Side-chain swaps in an antibody Fv against an archaeal transcriptional regulator

The target was a winged helix-turn-helix transcriptional regulator from an unclassified member of the Euryarchaeota, possibly just one domain of it. Its site was mostly helical, mixing exposed acidic side chains with hydrophobic patches. All structures and statements about binding here came from computation, not experiment.

Target sequence: MRILERHILLLKTVRKEEPIGIIRLSELLKLPEHKVRYSLRILQQDGIIDPTPEGAVTTPKVREFLAELTESLEHFSTAVSTLRETLK

Starting Fv: VH: DVQLVESGGGLVQPGGSRKLSCAASGFPLSSASMHWVRQAPEKGLEWVAYISLKSKRIYYADTVKGRFTISRDNPKNTLFLQMTSLRSEDTAMYYCARLVLDPRLFVLFIDVWGAGTTVTVSS VL: DIQLTQSPASLAVSLGQRVTISCRASESVTLLLGSRLQWYQQKPGQPPKLLIYAGSYLHSGVPARFSGSGSGTDFSLNIHPVEEDDIAMYFCQQQRRYPVTFGGGTKLEIK

Residues are numbered sequentially along each chain. At the outset, heavy-chain CDR-H2 faced the target's Glu71 and Glu74, while CDR-H3 lay against Leu4, Ser72, His75 and Phe76. Light-chain leucines met Ile42, Asp46 and Phe65, and light-chain arginines paired with Glu64 and Glu68. Each round was compared with the working design, the best so far.

Round 1. Heavy-chain S30P + S31G + L99P made predicted binding much weaker. The two CDR-H1 serines had grazed the target's Thr78, and Leu99 in CDR-H3 had grazed Glu71 and His75. The variant could not be placed reliably. With so little direct contact at stake, two prolines and a glycine may have acted by distorting the loops.

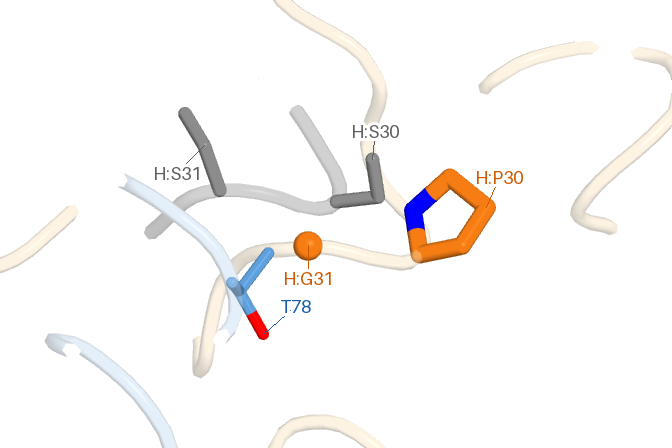
Heavy-chain S30P + S31G near Thr78, with old side chains gray, new ones orange and target residues blue. Throughout, dashed lines are the polar contacts of just the one model drawn; the discussion ignores those that don't recur across predictions.

Round 2. With heavy-chain Y50F, predicted binding was stronger, and the swap was kept. Tyr50 in CDR-H2 had pressed against and hydrogen-bonded to the target's Glu71, which phenylalanine only brushed. Glu71 instead gained hydrogen bonds from heavy-chain Ser33 and the Leu53 backbone, plus a salt bridge from Arg57. Removing the hydroxyl apparently freed the carboxylate for other partners, outweighing lost light-chain contacts with Ile42 and Glu68.

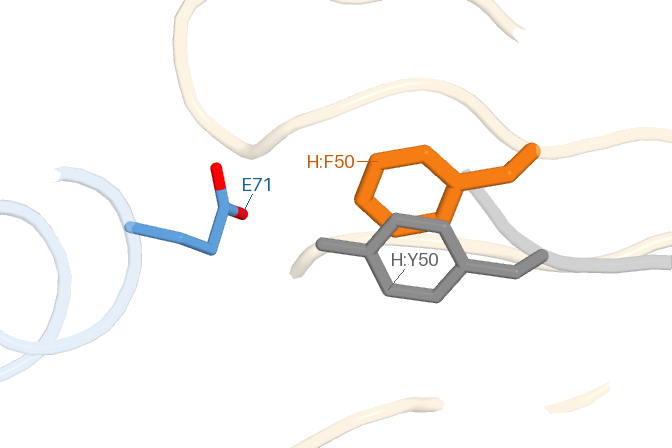
Heavy-chain Y50F beside the target's Glu71.

Round 3. Light-chain L31F + L32I, both in CDR-L1, gave weaker predicted binding. Phe31 still met the target's Asp46 and Phe65 but traded Ile48 for Glu68, a less natural neighbour for a nonpolar ring. Ile32 preserved leucine's contacts with His7 and Phe65 and its backbone hydrogen bond to Asp46. The changed contacts pointed to position 31, without isolating it.

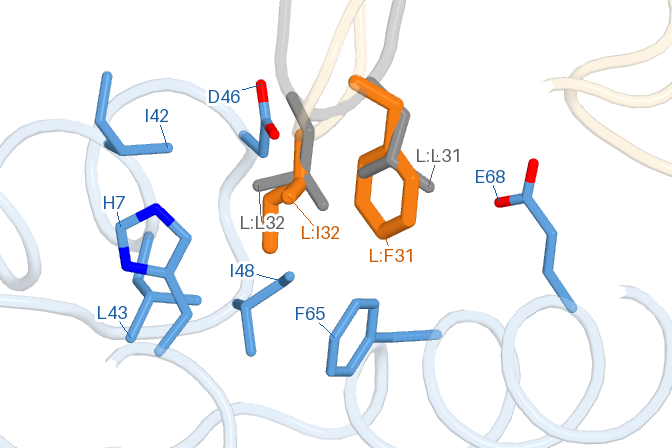
Light-chain L31F + L32I among target residues including His7, Asp46, Ile48, Phe65 and Glu68.

Round 4. After light-chain T30V + R36H, predicted binding was far weaker. In CDR-L1, Thr30 had only skimmed the target's Asp46, whereas Arg36 had formed a salt bridge with Glu68. No dependable binding geometry emerged. Histidine, shorter and mostly neutral, would replace that bridge poorly, though the valine may also have contributed.

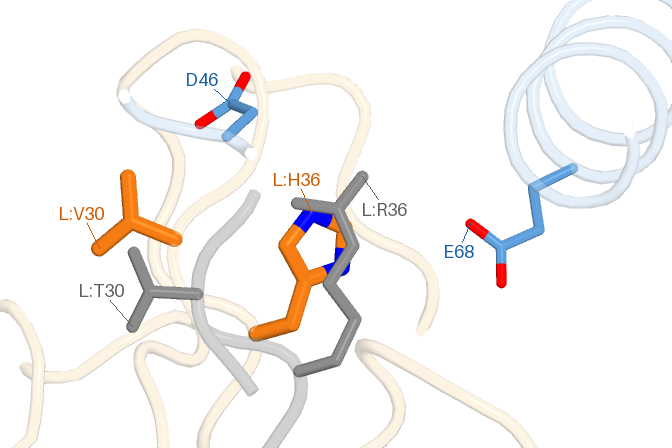
Light-chain T30V + R36H with the target's Asp46 and Glu68.

Round 5. Predicted binding was weaker for heavy-chain L101F + light-chain L33M. Phe101 in CDR-H3 covered the same target residues as leucine (Ser72, His75 and Phe76), but heavy-chain Phe106 lost its contact with Phe76, perhaps through crowding. Light-chain Met33 also gave up leucine's faint contact with Ile42.

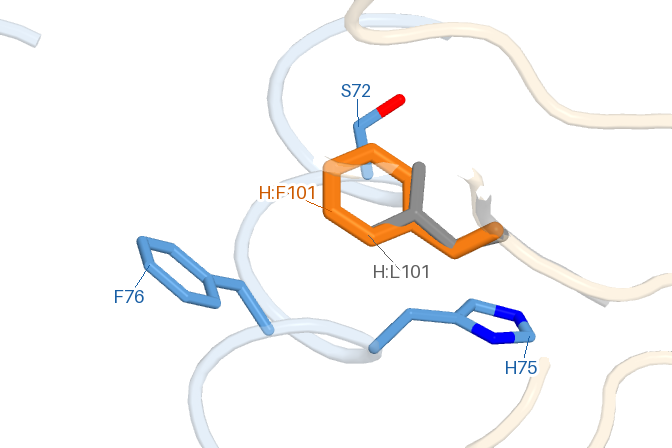
Heavy-chain L101F against the target's Ser72, His75 and Phe76.

Round 6. Heavy-chain F106Y alone yielded weaker predicted binding. This CDR-H3 phenylalanine had nestled against the target's Leu4, Ser72, Leu73 and Phe76. Tyrosine kept both leucines, reached Met1 and made a backbone hydrogen bond with Ser72, but lost Phe76. The largely hydrophobic patch seemed to suit a ring without a hydroxyl.

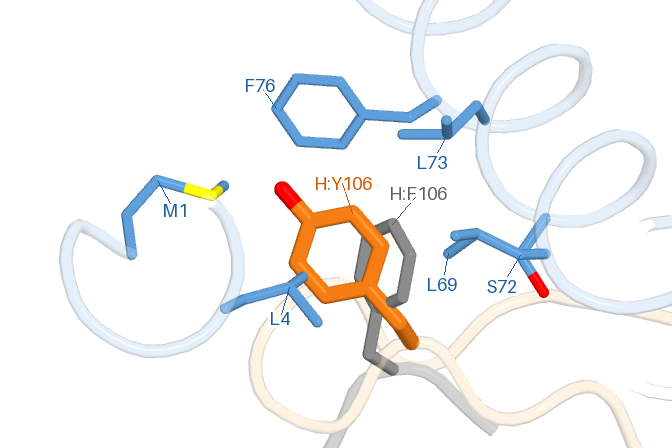
Heavy-chain F106Y among the target's Met1, Leu4, Leu69, Ser72, Leu73 and Phe76.

Round 7. Heavy-chain R104E + light-chain S35N produced stronger predicted binding and joined the working design. Neither position, in CDR-H3 and CDR-L1 respectively, touched the target consistently before or after. Heavy-chain Phe50 settled onto Glu71 and light-chain Leu33 onto Ile42, while light-chain Leu31 left Ile48. Any benefit was presumably indirect, and the contacts did not explain it.

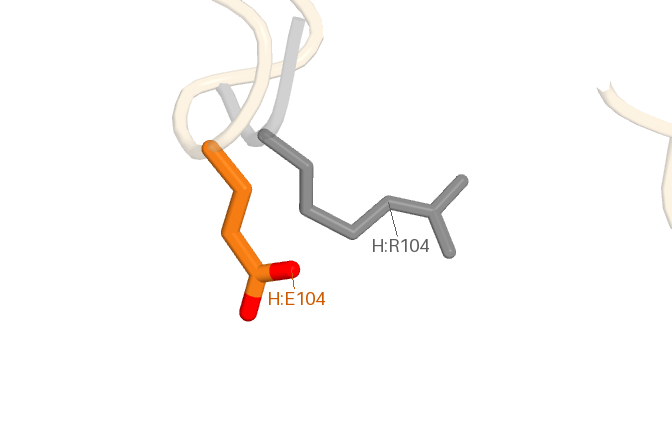
Heavy-chain R104E, with no target residue close enough to be drawn.

Round 8. Heavy-chain L101Y + F106G left predicted binding much weaker. These two CDR-H3 residues had together covered the target's Leu4, Ser72, Leu73, His75 and Phe76, and the new complex could not be modelled with confidence. Glycine removed a large hydrophobic side chain, which a bulkier, more polar residue at 101 probably could not make good.

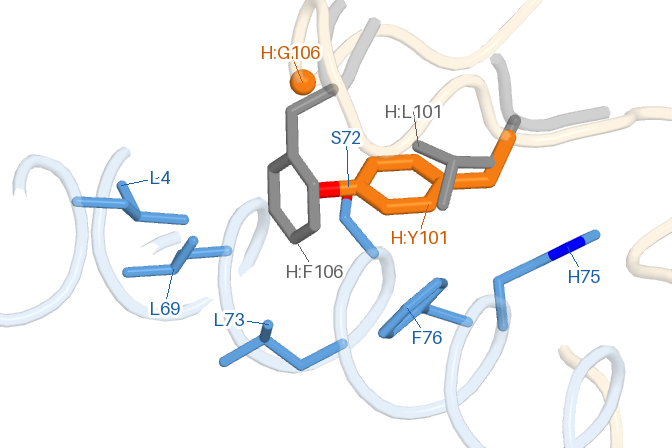
Heavy-chain L101Y + F106G with target residues including Leu4, Leu73, His75 and Phe76.

Round 9. Far weaker predicted binding followed heavy-chain K54E + L99F + light-chain R96Y. Heavy-chain Lys54 had rested on the target's Glu74; glutamate, now of like charge, made no lasting contact. Phe99 grazed His75 as leucine had. In CDR-L3, Arg96 had been bridging Glu64 and, once again, Glu68, whereas tyrosine merely brushed Lys61 and Glu64. Losing two positive charges beside acidic residues was the likeliest cause.

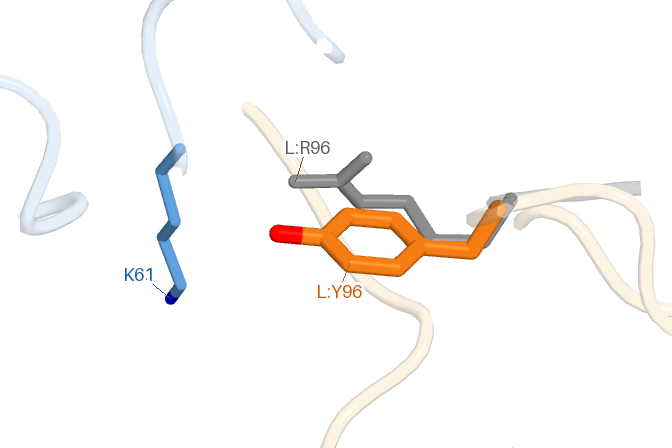
Light-chain R96Y near the target's Lys61, with the old binder laid onto the new pose.

Round 10. For heavy-chain S31K + light-chain L31F, predicted binding was weaker. The CDR-H1 lysine lay on the target's Thr78 and hydrogen-bonded to Thr82, where serine had made only glancing contacts. The light-chain phenylalanine added Ile48 and Glu68 to Asp46 and Phe65. The extra contacts thus brought no net benefit. As in round 3, the ring beside Glu68 was a suspect, but it was not tested alone.

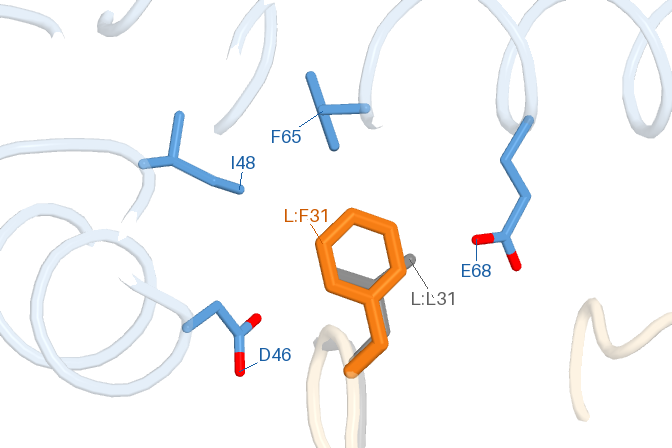
Light-chain L31F with the target's Asp46, Ile48, Phe65 and Glu68.

Round 11. Heavy-chain S52Y + L53T resulted in much weaker predicted binding. In CDR-H2, Ser52 had sat at the edge of the target's Glu71, while Leu53 bonded to it through the backbone and leaned on His75. No trustworthy placement was found. A bulky ring next to a shortened, branched side chain may have displaced the loop.

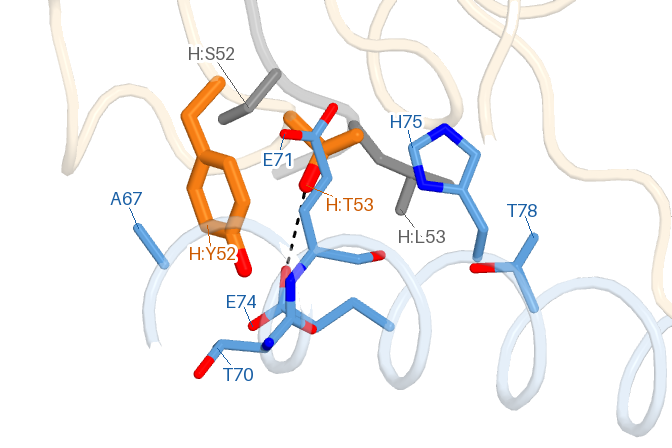
Heavy-chain S52Y + L53T facing target residues including Glu71, Glu74 and His75.

Round 12. With heavy-chain S52R by itself, predicted binding was far weaker. Unlike serine, arginine lay against the target's Glu71 and formed a salt bridge with Glu74. However, Glu71 lost its bonds to heavy-chain Leu53 and Arg57, and Lys54 left Glu74. Together with round 11, this suggested that position 52 needed to stay small, even when a larger residue offered a complementary charge.

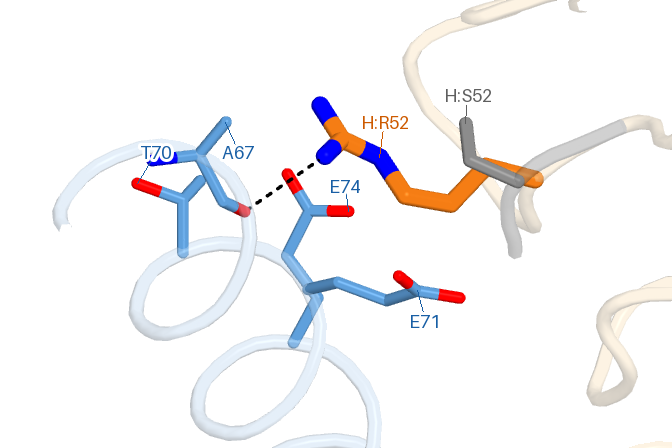
Heavy-chain S52R with the target's Ala67, Thr70, Glu71 and Glu74.

Round 13. Predicted binding came out weaker with heavy-chain L99Y + F106L + light-chain L32W. Heavy-chain Tyr99 still only skimmed the target's His75, and Leu106 made slight contact where phenylalanine had fitted closely. Light-chain Trp32 retained leucine's contacts and added Leu4 and Ile42, although neighbouring Leu33 lost Ile42. An underfilled patch at 106 plausibly outweighed those additions.

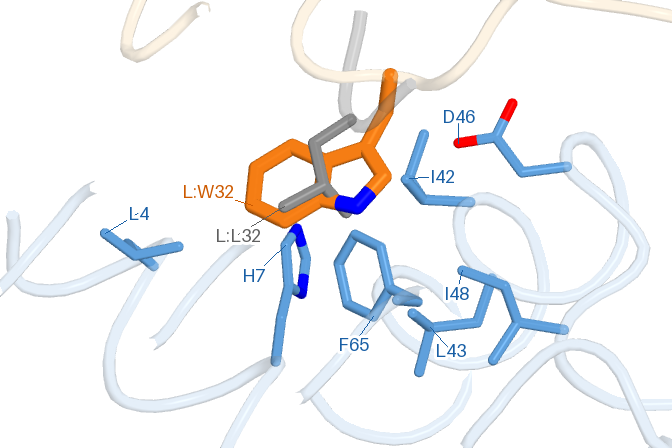
Light-chain L32W among target residues including Leu4, His7, Ile42, Asp46 and Phe65.

Round 14. The single swap heavy-chain R57K led to much weaker predicted binding. Arg57 in CDR-H2 had lain on the target's Thr70 and bridged both Glu71 and Glu74; lysine just grazed Ala67. The heavy-chain Leu53 bond to Glu71 and the Lys54 contact with Glu74 also vanished. Charge alone was insufficient, probably because spanning two carboxylates required arginine's reach and broad guanidinium group.

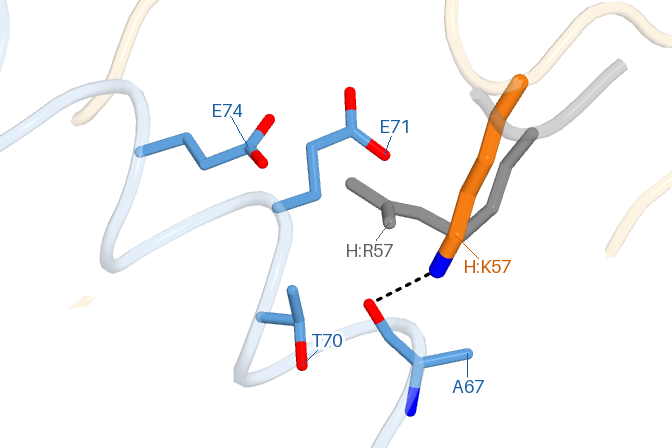
Heavy-chain R57K near the target's Ala67, Thr70, Glu71 and Glu74.

Round 15. Heavy-chain L99Q + light-chain T30S + G34R made predicted binding stronger, and all three were retained. Heavy-chain Gln99 lightly touched the target's Glu71 as well as His75, polar neighbours suited to an amide. Light-chain Ser30 grazed Asp46 as threonine had, and position 34 still made no steady contact. Heavy-chain Leu53, Arg57 and Phe106 gained Glu74, Ala67 and Leu69 respectively, suggesting closer seating that could not be credited to any one swap.

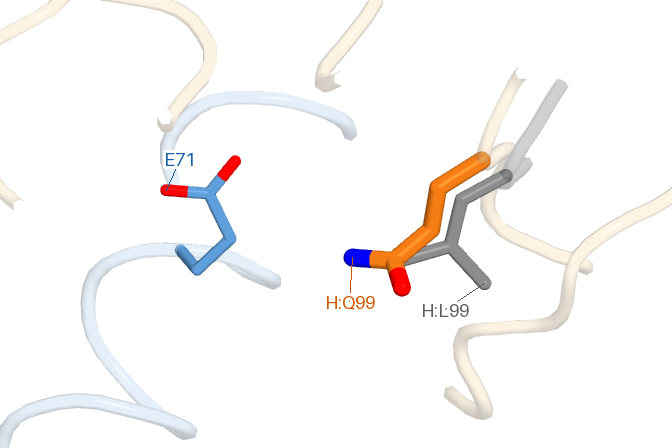
Heavy-chain L99Q beside the target's Glu71.

The best design overall carried heavy-chain Y50F + L99Q + R104E and light-chain T30S + G34R + S35N. Its interface was modelled with confidence, and its predicted binding was much stronger than at the start.

Final Fv: VH: DVQLVESGGGLVQPGGSRKLSCAASGFPLSSASMHWVRQAPEKGLEWVAFISLKSKRIYYADTVKGRFTISRDNPKNTLFLQMTSLRSEDTAMYYCARQVLDPELFVLFIDVWGAGTTVTVSS VL: DIQLTQSPASLAVSLGQRVTISCRASESVSLLLRNRLQWYQQKPGQPPKLLIYAGSYLHSGVPARFSGSGSGTDFSLNIHPVEEDDIAMYFCQQQRRYPVTFGGGTKLEIK

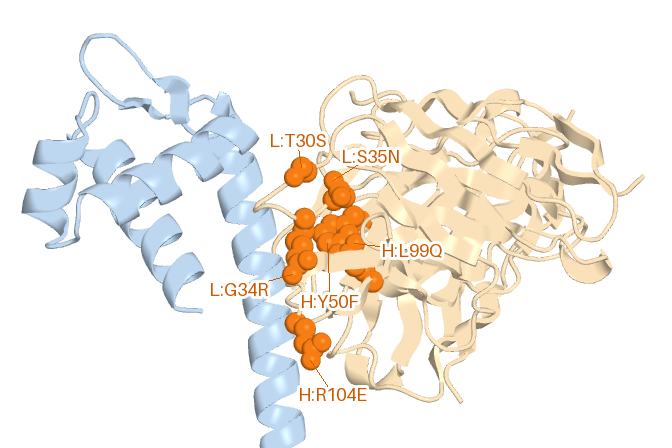
The final complex, target pale blue and binder pale orange, with side chains that differ from the start as orange spheres.

The predictions favored two main features in a binder for this target. At Glu71 and Glu74, they favored heavy-chain Arg57 spanning both acids, supported by Ser33 and the Leu53 backbone, with phenylalanine rather than tyrosine at 50 and a small residue at 52. Over Leu4, Leu69, Leu73 and Phe76, they favored nonpolar cover from heavy-chain Phe106, flanked by Leu101.

Evidence on the light chain came only from combined swaps, but leaned toward leucines at 31 to 33, facing Ile42, Asp46 and Phe65. It also leaned toward arginines at 36 and 96, although neither retained its salt bridges in the final model, where light-chain Arg97 paired with Glu64 and Glu27 with Lys61. The predictions disfavored lysine at heavy-chain 57, a polar or smaller residue at 106, new prolines in the heavy-chain loops, and bulk that gained contacts by displacing those of its neighbours.